# Nanobody variants against a Planctomycetia cytoskeletal protein

The target is a polymer-forming cytoskeletal protein from Planctomycetia, possibly just one domain of it.

Target sequence: MVLTCPRCYQRVRVEDVVVDQELYTPRIETCGRVVIRRRGRVVADTVRAAMGVEVLGKMEARSVAAPNVYIGPGAAWTGDCSAHRIVVETGANIFGGRFRIEPAEQAGGG

Starting nanobody, numbered sequentially along the chain: DVQLQESGGGLVQAGGSLRLSCAASGSISSLKSIGWWRQAPGKEREFVARIVNGTTKTLADSVKGRFTISIDSAENTLALQMNRLKPEDTAVYYCFAISSSFYWGQGTQVTVSS

The predicted pose of the binder on its target:
């Protein structure tokens, strides 16, 4: 389902995107979360998730943006990342990418 | 950094064949994956094919049976053999590689006339 996101006002998915297999797509944009389960793999140019990104499998992207990014044990990551909070667990495999931690938006003003 | 240079694009009649090549600045055997995407006029880039760790091949459903992807280790190039070409295969074909990052080539134009 694709709607205008009430947070960023773009036409994006409203639901979480859960990847249990391989997903080849130029772009993932959602008002929800992106969750790559252990057997999942994303190969994309850009990934944007308004509620966060959780990777237990493999993220292969040029650019990932989300407020929170979690890279779990055994996960594999390639890509530039912009987030307010990034957690990388022991045993995660970071093959590359620039990680930028952005300050949170102002409270109350949105 | 990995630099990628595509070649072999051109104009071909429907039903014809074309072979694209992609040269990489480093050893292709050291890449996690290498492959092809394409972008038709007015459309988003779409996945075509790739090779993971030099062995595992994945092709998009739209090109299975018509396209073959391979690595020429002696020439250090990636090849895409495109057979039974259709006008809908008209696109700019981009080489891509994954190693420490995600890299794109500049693209090569393939035009299939009816």
């Amino acid at each position: 389902m694709v709607l205008t996101c009430p947070r960023c006002y773009q036409r994006v998915r409203v639901e979480d995107v859960v990847v249990d297999q391989e997903l080849y797509t130029p772009r993932i944009e959602t008002c929800g979360r992106v969750v790559i389960r252990r057997r999942g793999r994303v190969v994309a140019d850009t990934v944007r998730a308004a509620m966060g990104v959780e990777v237990l499998g493999k993220m292969e992207a040029r650019s990932v943006a989300a407020p929170n990014v979690y890279i779990g044990p055994g996960a594999a990551w390639t890509g530039d990342c912009s987030a307010h909070r990034i957690v990388v667990e022991t045993g995660a495999n970071i093959f590359g990418g620039r990680f930028r931690i952005e300050p949170a938006e102002q409270a109350g003003g949105g | 950094d990995v630099q990628l240079q595509e070649s072999g694009g051109g104009l071909v009649q429907a039903g014809g064949s074309l072979r694209l090549s992609c040269a990489a600045s480093g050893s292709i055997s050291s890449l996690k994956s290498i492959g092809w995407w394409r972008q038709a006029p007015g459309k988003e880039r779409e996945f075509v094919a790739r090779i993971v760790n030099g062995t595992t091949k994945t092709l998009a459903d739209s090109v299975k049976g018509r396209f073959t992807i391979s690595i020429d280790s002696a020439e250090n190039t990636l090849a895409l053999q495109m057979n039974r070409l259709k006008p809908e295969d008209t696109a700019v074909y981009y080489c891509f590689a994954i190693s420490s990052s995600f890299y794109w080539g500049q693209g090569t134009q393939v035009t299939v006339s009816s």

Every structure and every gain, loss or tie described here is computed rather than measured.

## 1. Is tryptophan in place of the binder's Phe102 predicted to favour binding?

No, it is strongly unfavourable. In CDR3, Phe102 rests against the target's Ala61 and Arg62. With tryptophan, no reliable complex emerges, perhaps because the larger ring does not fit.

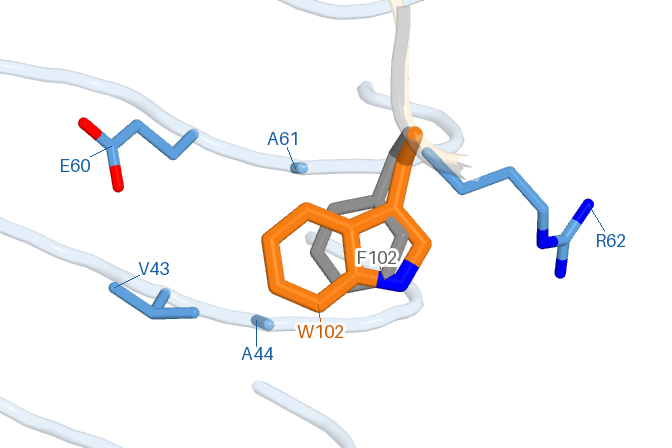
Tryptophan in place of Phe102, overlaid on the earlier pose near Ala61 and Arg62, with the old side chain gray, the new orange and target residues blue. Throughout, dashed lines are the polar contacts of just the one model drawn; the text follows the consensus of the predictions, so the two can differ.

## 2. Does predicted binding survive leucine in place of the binder's Phe96 and glutamine in place of Phe102?

No, it weakens sharply. Phe96, also in CDR3, only grazes the target's Val43, while Phe102 meets Ala61 and Arg62. Removing both rings leaves the pose uncertain, and neither replacement can be blamed alone.

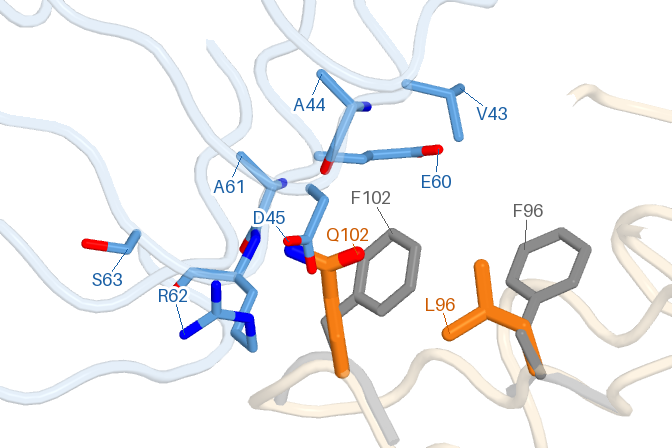
Leucine and glutamine in place of Phe96 and Phe102, overlaid on the earlier pose near target Val43, Ala61 and Arg62.

## 3. Does aspartate in place of the binder's Ser100 sacrifice predicted strength?

No, strength is roughly preserved. This CDR3 serine brushes the target's Thr78 and its Phe95–Gly97 loop. Aspartate forms a backbone-to-backbone hydrogen bond with Gly97, which makes no direct use of its charge. Serine stays.

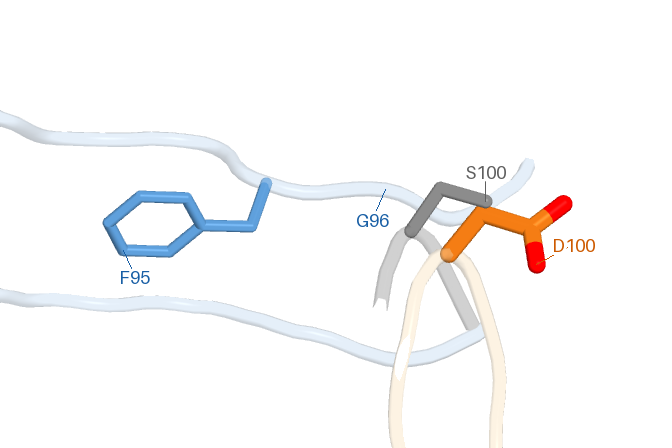
Aspartate in place of Ser100, beside target Phe95 and Gly96.

## 4. Which way, if any, do phenylalanine in place of the binder's Ile98 and glycine in place of Ser101 move predicted binding?

Steeply downward. Within CDR3, Ile98 lies against the target's Glu60 and Thr78, and Ser101 skims Thr78. The variant has no dependable pose. The ring may crowd the site, but the two effects are entangled.

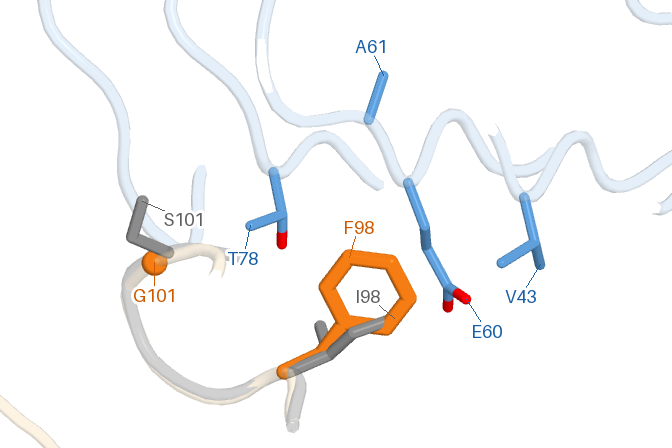
Phenylalanine and glycine in place of Ile98 and Ser101, overlaid on the earlier pose near target Glu60 and Thr78.

## 5. With phenylalanine in place of the binder's Arg50, how does modelled binding compare with the best design so far?

It is far weaker. From CDR2, Arg50 leans on and hydrogen-bonds to the target's Tyr24, and forms a salt bridge with Glu60 despite the positive Arg41 nearby. Phenylalanine can supply neither polar link, which may explain why no convincing complex forms.

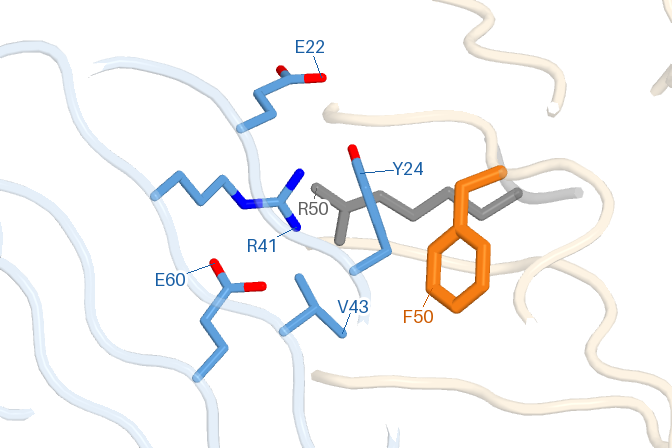
Phenylalanine in place of Arg50, among target Tyr24, Arg41 and Glu60.

## 6. Is methionine in place of the binder's Ser100 a favourable change in the model?

It is about neutral. Serine's light touches give way to the same backbone hydrogen bond with the target's Gly97 that aspartate makes. The binder's Trp37 and Phe102 also settle against target Val43, without evident benefit, so serine remains.

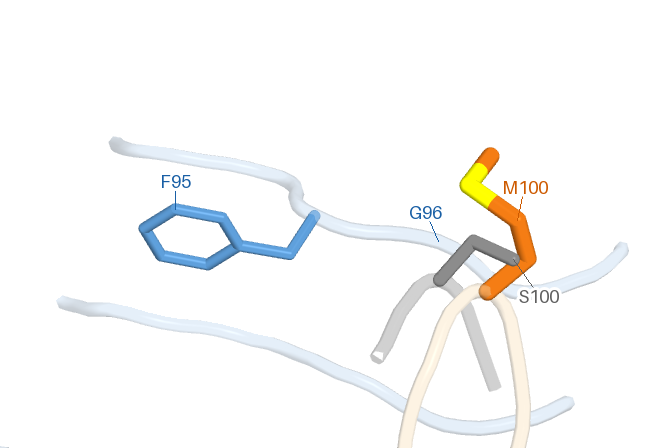
Methionine in place of Ser100, beside target Phe95 and Gly96.

## 7. Does computed binding come through leucine in place of the binder's Ile98 intact?

No, it weakens greatly, leaving no trustworthy pose. Leucine matches isoleucine in size but branches farther from the backbone. The fit against the target's Glu60 and Thr78 therefore seems to depend on shape as well as hydrophobicity.

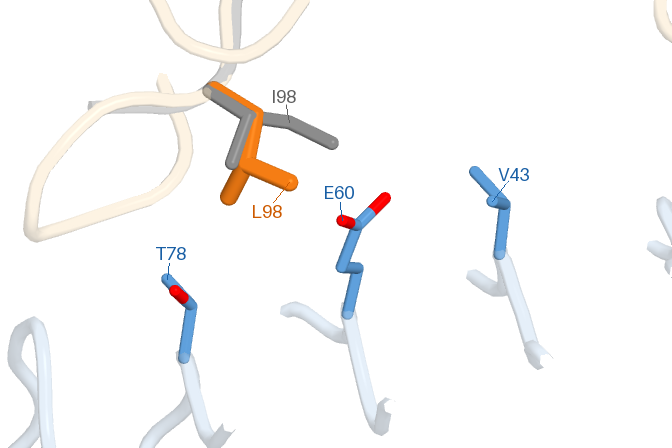
Leucine in place of Ile98, overlaid on the earlier pose near target Val43, Glu60 and Thr78.

## 8. Does asparagine in place of the binder's Lys32 cost predicted strength?

No, strength is about the same. In CDR1, lysine rests on the target's Phe95. The shorter asparagine makes no lasting contact, while binder Trp37 picks up target Val43. Lysine apparently contributes little, though it stays.

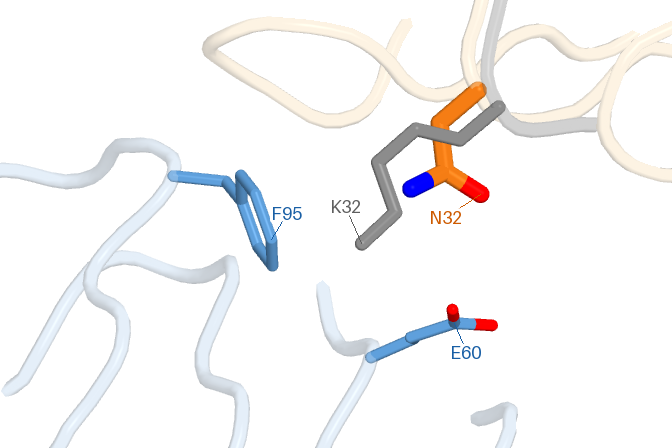
Asparagine in place of Lys32, near target Glu60 and Phe95.

## 9. In what direction, if any, do arginine in place of the binder's Lys32 and valine in place of Thr55 move predicted binding?

Upward, and both are carried forward. Arginine keeps lysine's contact with the target's Phe95, adding a salt bridge with Glu60 and a hydrogen bond to Thr78. Position 55, in CDR2, has no stable contact before or after. Arginine is the likelier contributor, though this variant cannot separate them.

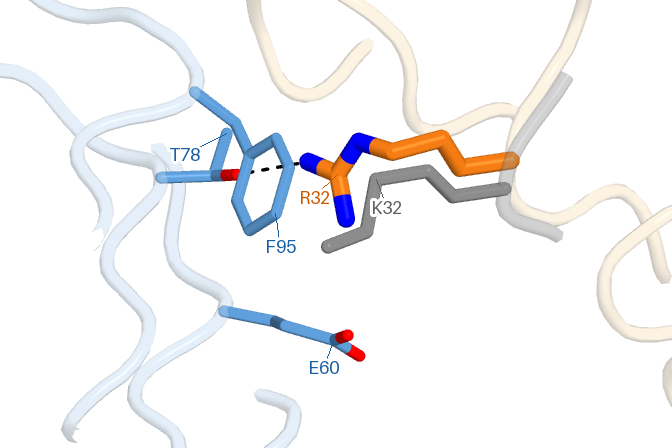
Arginine in place of Lys32, with target Glu60, Thr78 and Phe95.

## 10. How is the variant with tyrosine in place of the binder's Ile98 expected to bind?

Much more weakly than the best design so far. Isoleucine's packing against the target's Glu60 and Thr78 gives way to an unresolved pose. As with leucine, a shape mismatch is plausible, here with added bulk.

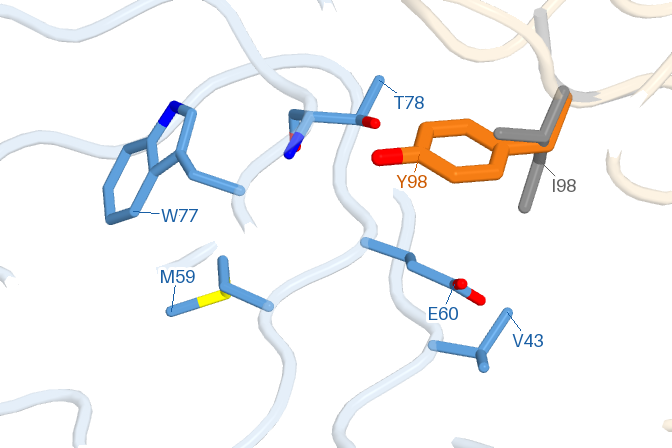
Tyrosine in place of Ile98, overlaid on the earlier pose near target Glu60, Trp77 and Thr78.

## 11. Is isoleucine in place of the binder's Ser101 predicted to help?

No, it is very unfavourable. Serine only skims the target's Thr78, yet with isoleucine the binder finds no reliable placement. A bulky, branched side chain may crowd this spot or distort CDR3.

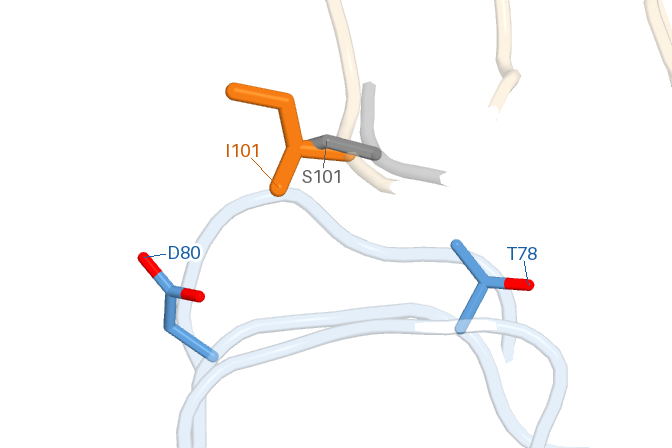
Isoleucine in place of Ser101, overlaid with target Thr78 and Asp80.

## 12. Does modelled binding survive glycine in place of the binder's Ser99?

Yes, essentially intact. Either residue in this CDR3 position just grazes the target's Thr78 and Phe95. Binder Arg50 loses its hydrogen bond to target Tyr24 at no apparent cost. Serine is retained.

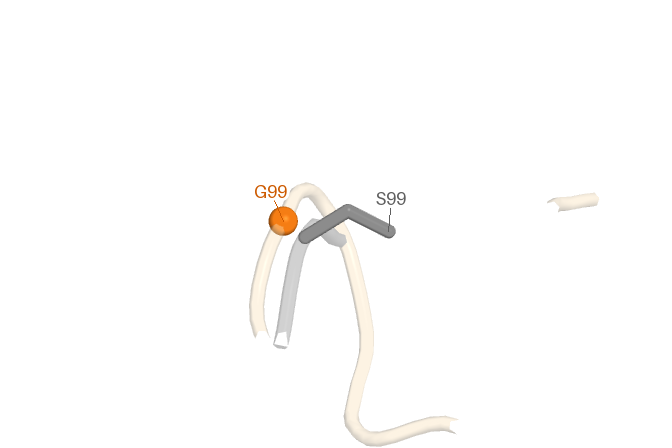
Glycine in place of Ser99, with no target residue close enough to draw.

## 13. Does arginine in place of the binder's Val52 sacrifice predicted strength?

No, strength improves, and the replacement is kept. Valine, in CDR2, has no steady partner, whereas arginine reaches the target's Arg41 and lies against it. Both are positive, but arginines can stack, and the added packing may outweigh the repulsion.

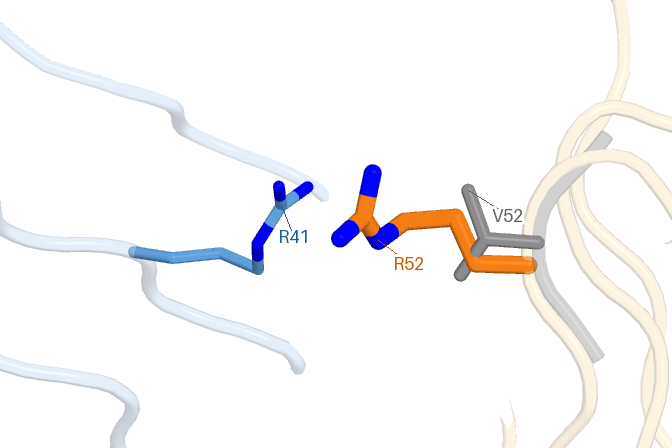
Arginine in place of Val52, beside target Arg41.

## 14. Which way, if any, does asparagine in place of the binder's Arg32 move computed binding?

Far downward. The salt bridge with the target's Glu60 and the hydrogen bond to Thr78 vanish, and contact with Phe95 becomes slight. Asparagine roughly matches lysine in variant 8, so arginine's additional links probably account for the difference.

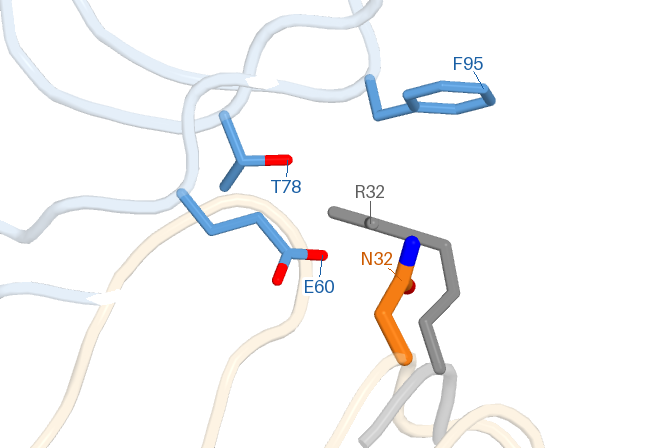
Asparagine in place of Arg32, near target Glu60, Thr78 and Phe95.

## 15. How does predicted binding compare with asparagine in place of the binder's Ser100?

It is much like that of the best design so far. Both residues lightly brush the target's Thr78 and Phe95–Gly97 loop. Together with aspartate and methionine, this suggests a tolerant position. Serine stays.

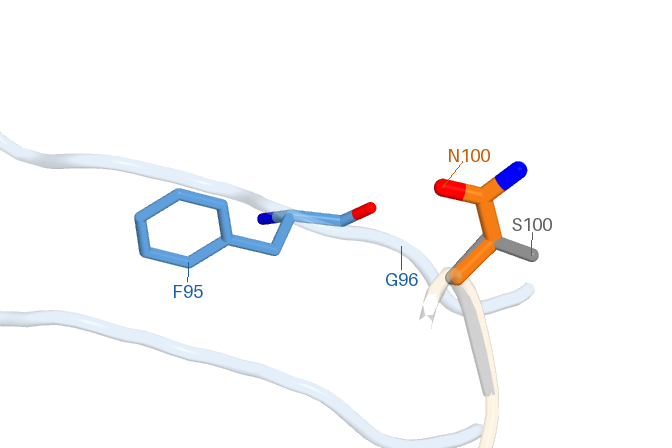
Asparagine in place of Ser100, beside target Phe95 and Gly96.

## 16. Is lysine in place of the binder's Arg50 expected to favour binding?

No, it is markedly unfavourable. Lysine still rests on the target's Tyr24 near Arg41, but loses the Tyr24 hydrogen bond and the Glu60 salt bridge. Charge alone seems insufficient without arginine's reach and broad hydrogen-bonding tip.

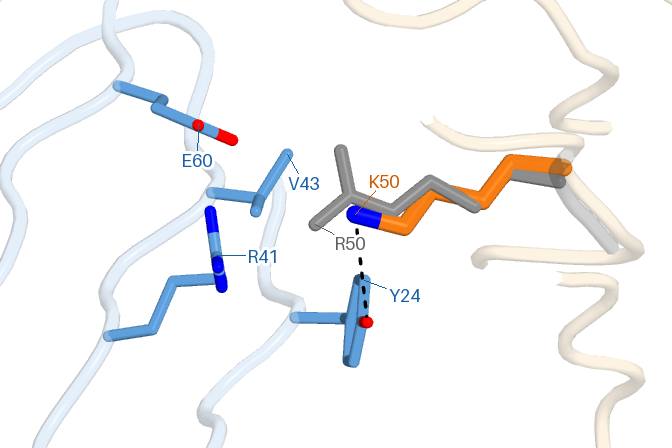
Lysine in place of Arg50, among target Tyr24, Arg41 and Glu60.

## 17. Does predicted binding survive glycine in place of the binder's Ser101?

Yes, it improves, and glycine is kept. Both residues only skim the target's Thr78, so contacts do not explain the gain. Glycine may ease the CDR3 turn. This points toward phenylalanine as the problem in variant 4, although the surrounding design differs.

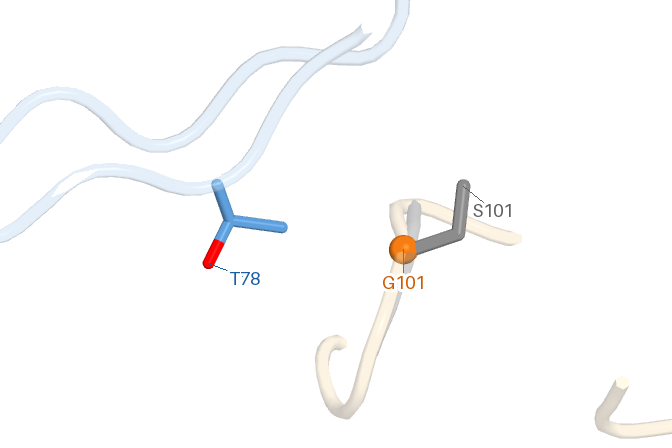
Glycine in place of Ser101, near target Thr78.

## 18. Does valine in place of the binder's Phe102 sacrifice modelled strength?

Yes, a great deal. Phenylalanine now spans the target's Val43, Ala44, Glu60, Ala61 and Arg62, while valine reaches only the last two. Binder Arg52 and Thr58 also lose their packing on target Arg41 and Tyr24, respectively. A regained salt bridge from binder Arg50 to Glu60 does not compensate. Valine is probably too small.

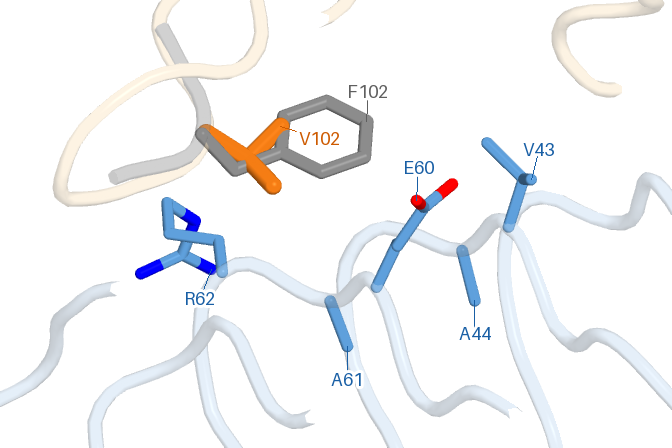
Valine in place of Phe102, with target Val43, Ala44, Glu60, Ala61 and Arg62.

## The final design and what this target wants

Variant 17 is the best overall, carrying Arg32, Arg52, Val55 and Gly101. It has a confidently modelled interface and is predicted to bind far better than the starting nanobody.

Final sequence: DVQLQESGGGLVQAGGSLRLSCAASGSISSLRSIGWWRQAPGKEREFVARIRNGVTKTLADSVKGRFTISIDSAENTLALQMNRLKPEDTAVYYCFAISSGFYWGQGTQVTVSS

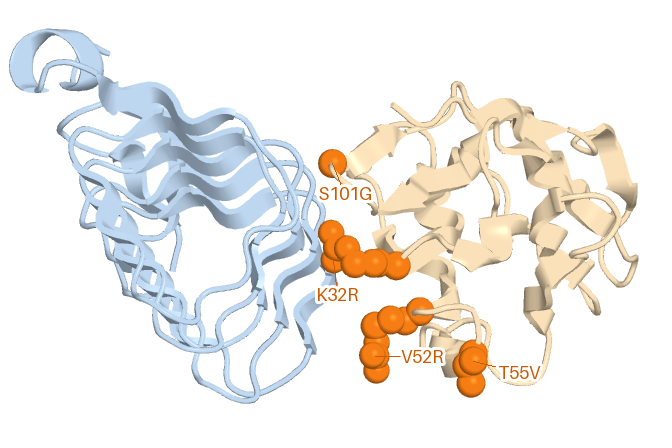
The final complex, with the target pale blue, the binder pale orange and side chains that differ from the start as orange spheres.

The predictions favour three binder arginines. Arg32 engages the target's Glu60, Thr78 and Phe95, and Arg52 lies against Arg41. Arg50 holds the target's Tyr24, with its salt bridge going to Glu22 in the final model.

In CDR3, they favour isoleucine at 98 against the target's Glu60 and Thr78, glycine at 101, and phenylalanine at 102 across the patch around Val43 and Ala61. Positions 99 and 100 tolerate the replacements tried, and Val55 has no demonstrated role.

Untested binder residues complete the interface. Trp37, Phe47 and Thr58 meet the target's Tyr24, Glu44 pairs with its Arg27, and Trp104 hydrogen-bonds to its Asp45.

The predictions argue against bulk at binder position 101, a larger or smaller side chain at 102, and even conservative replacements of Ile98 or Arg50.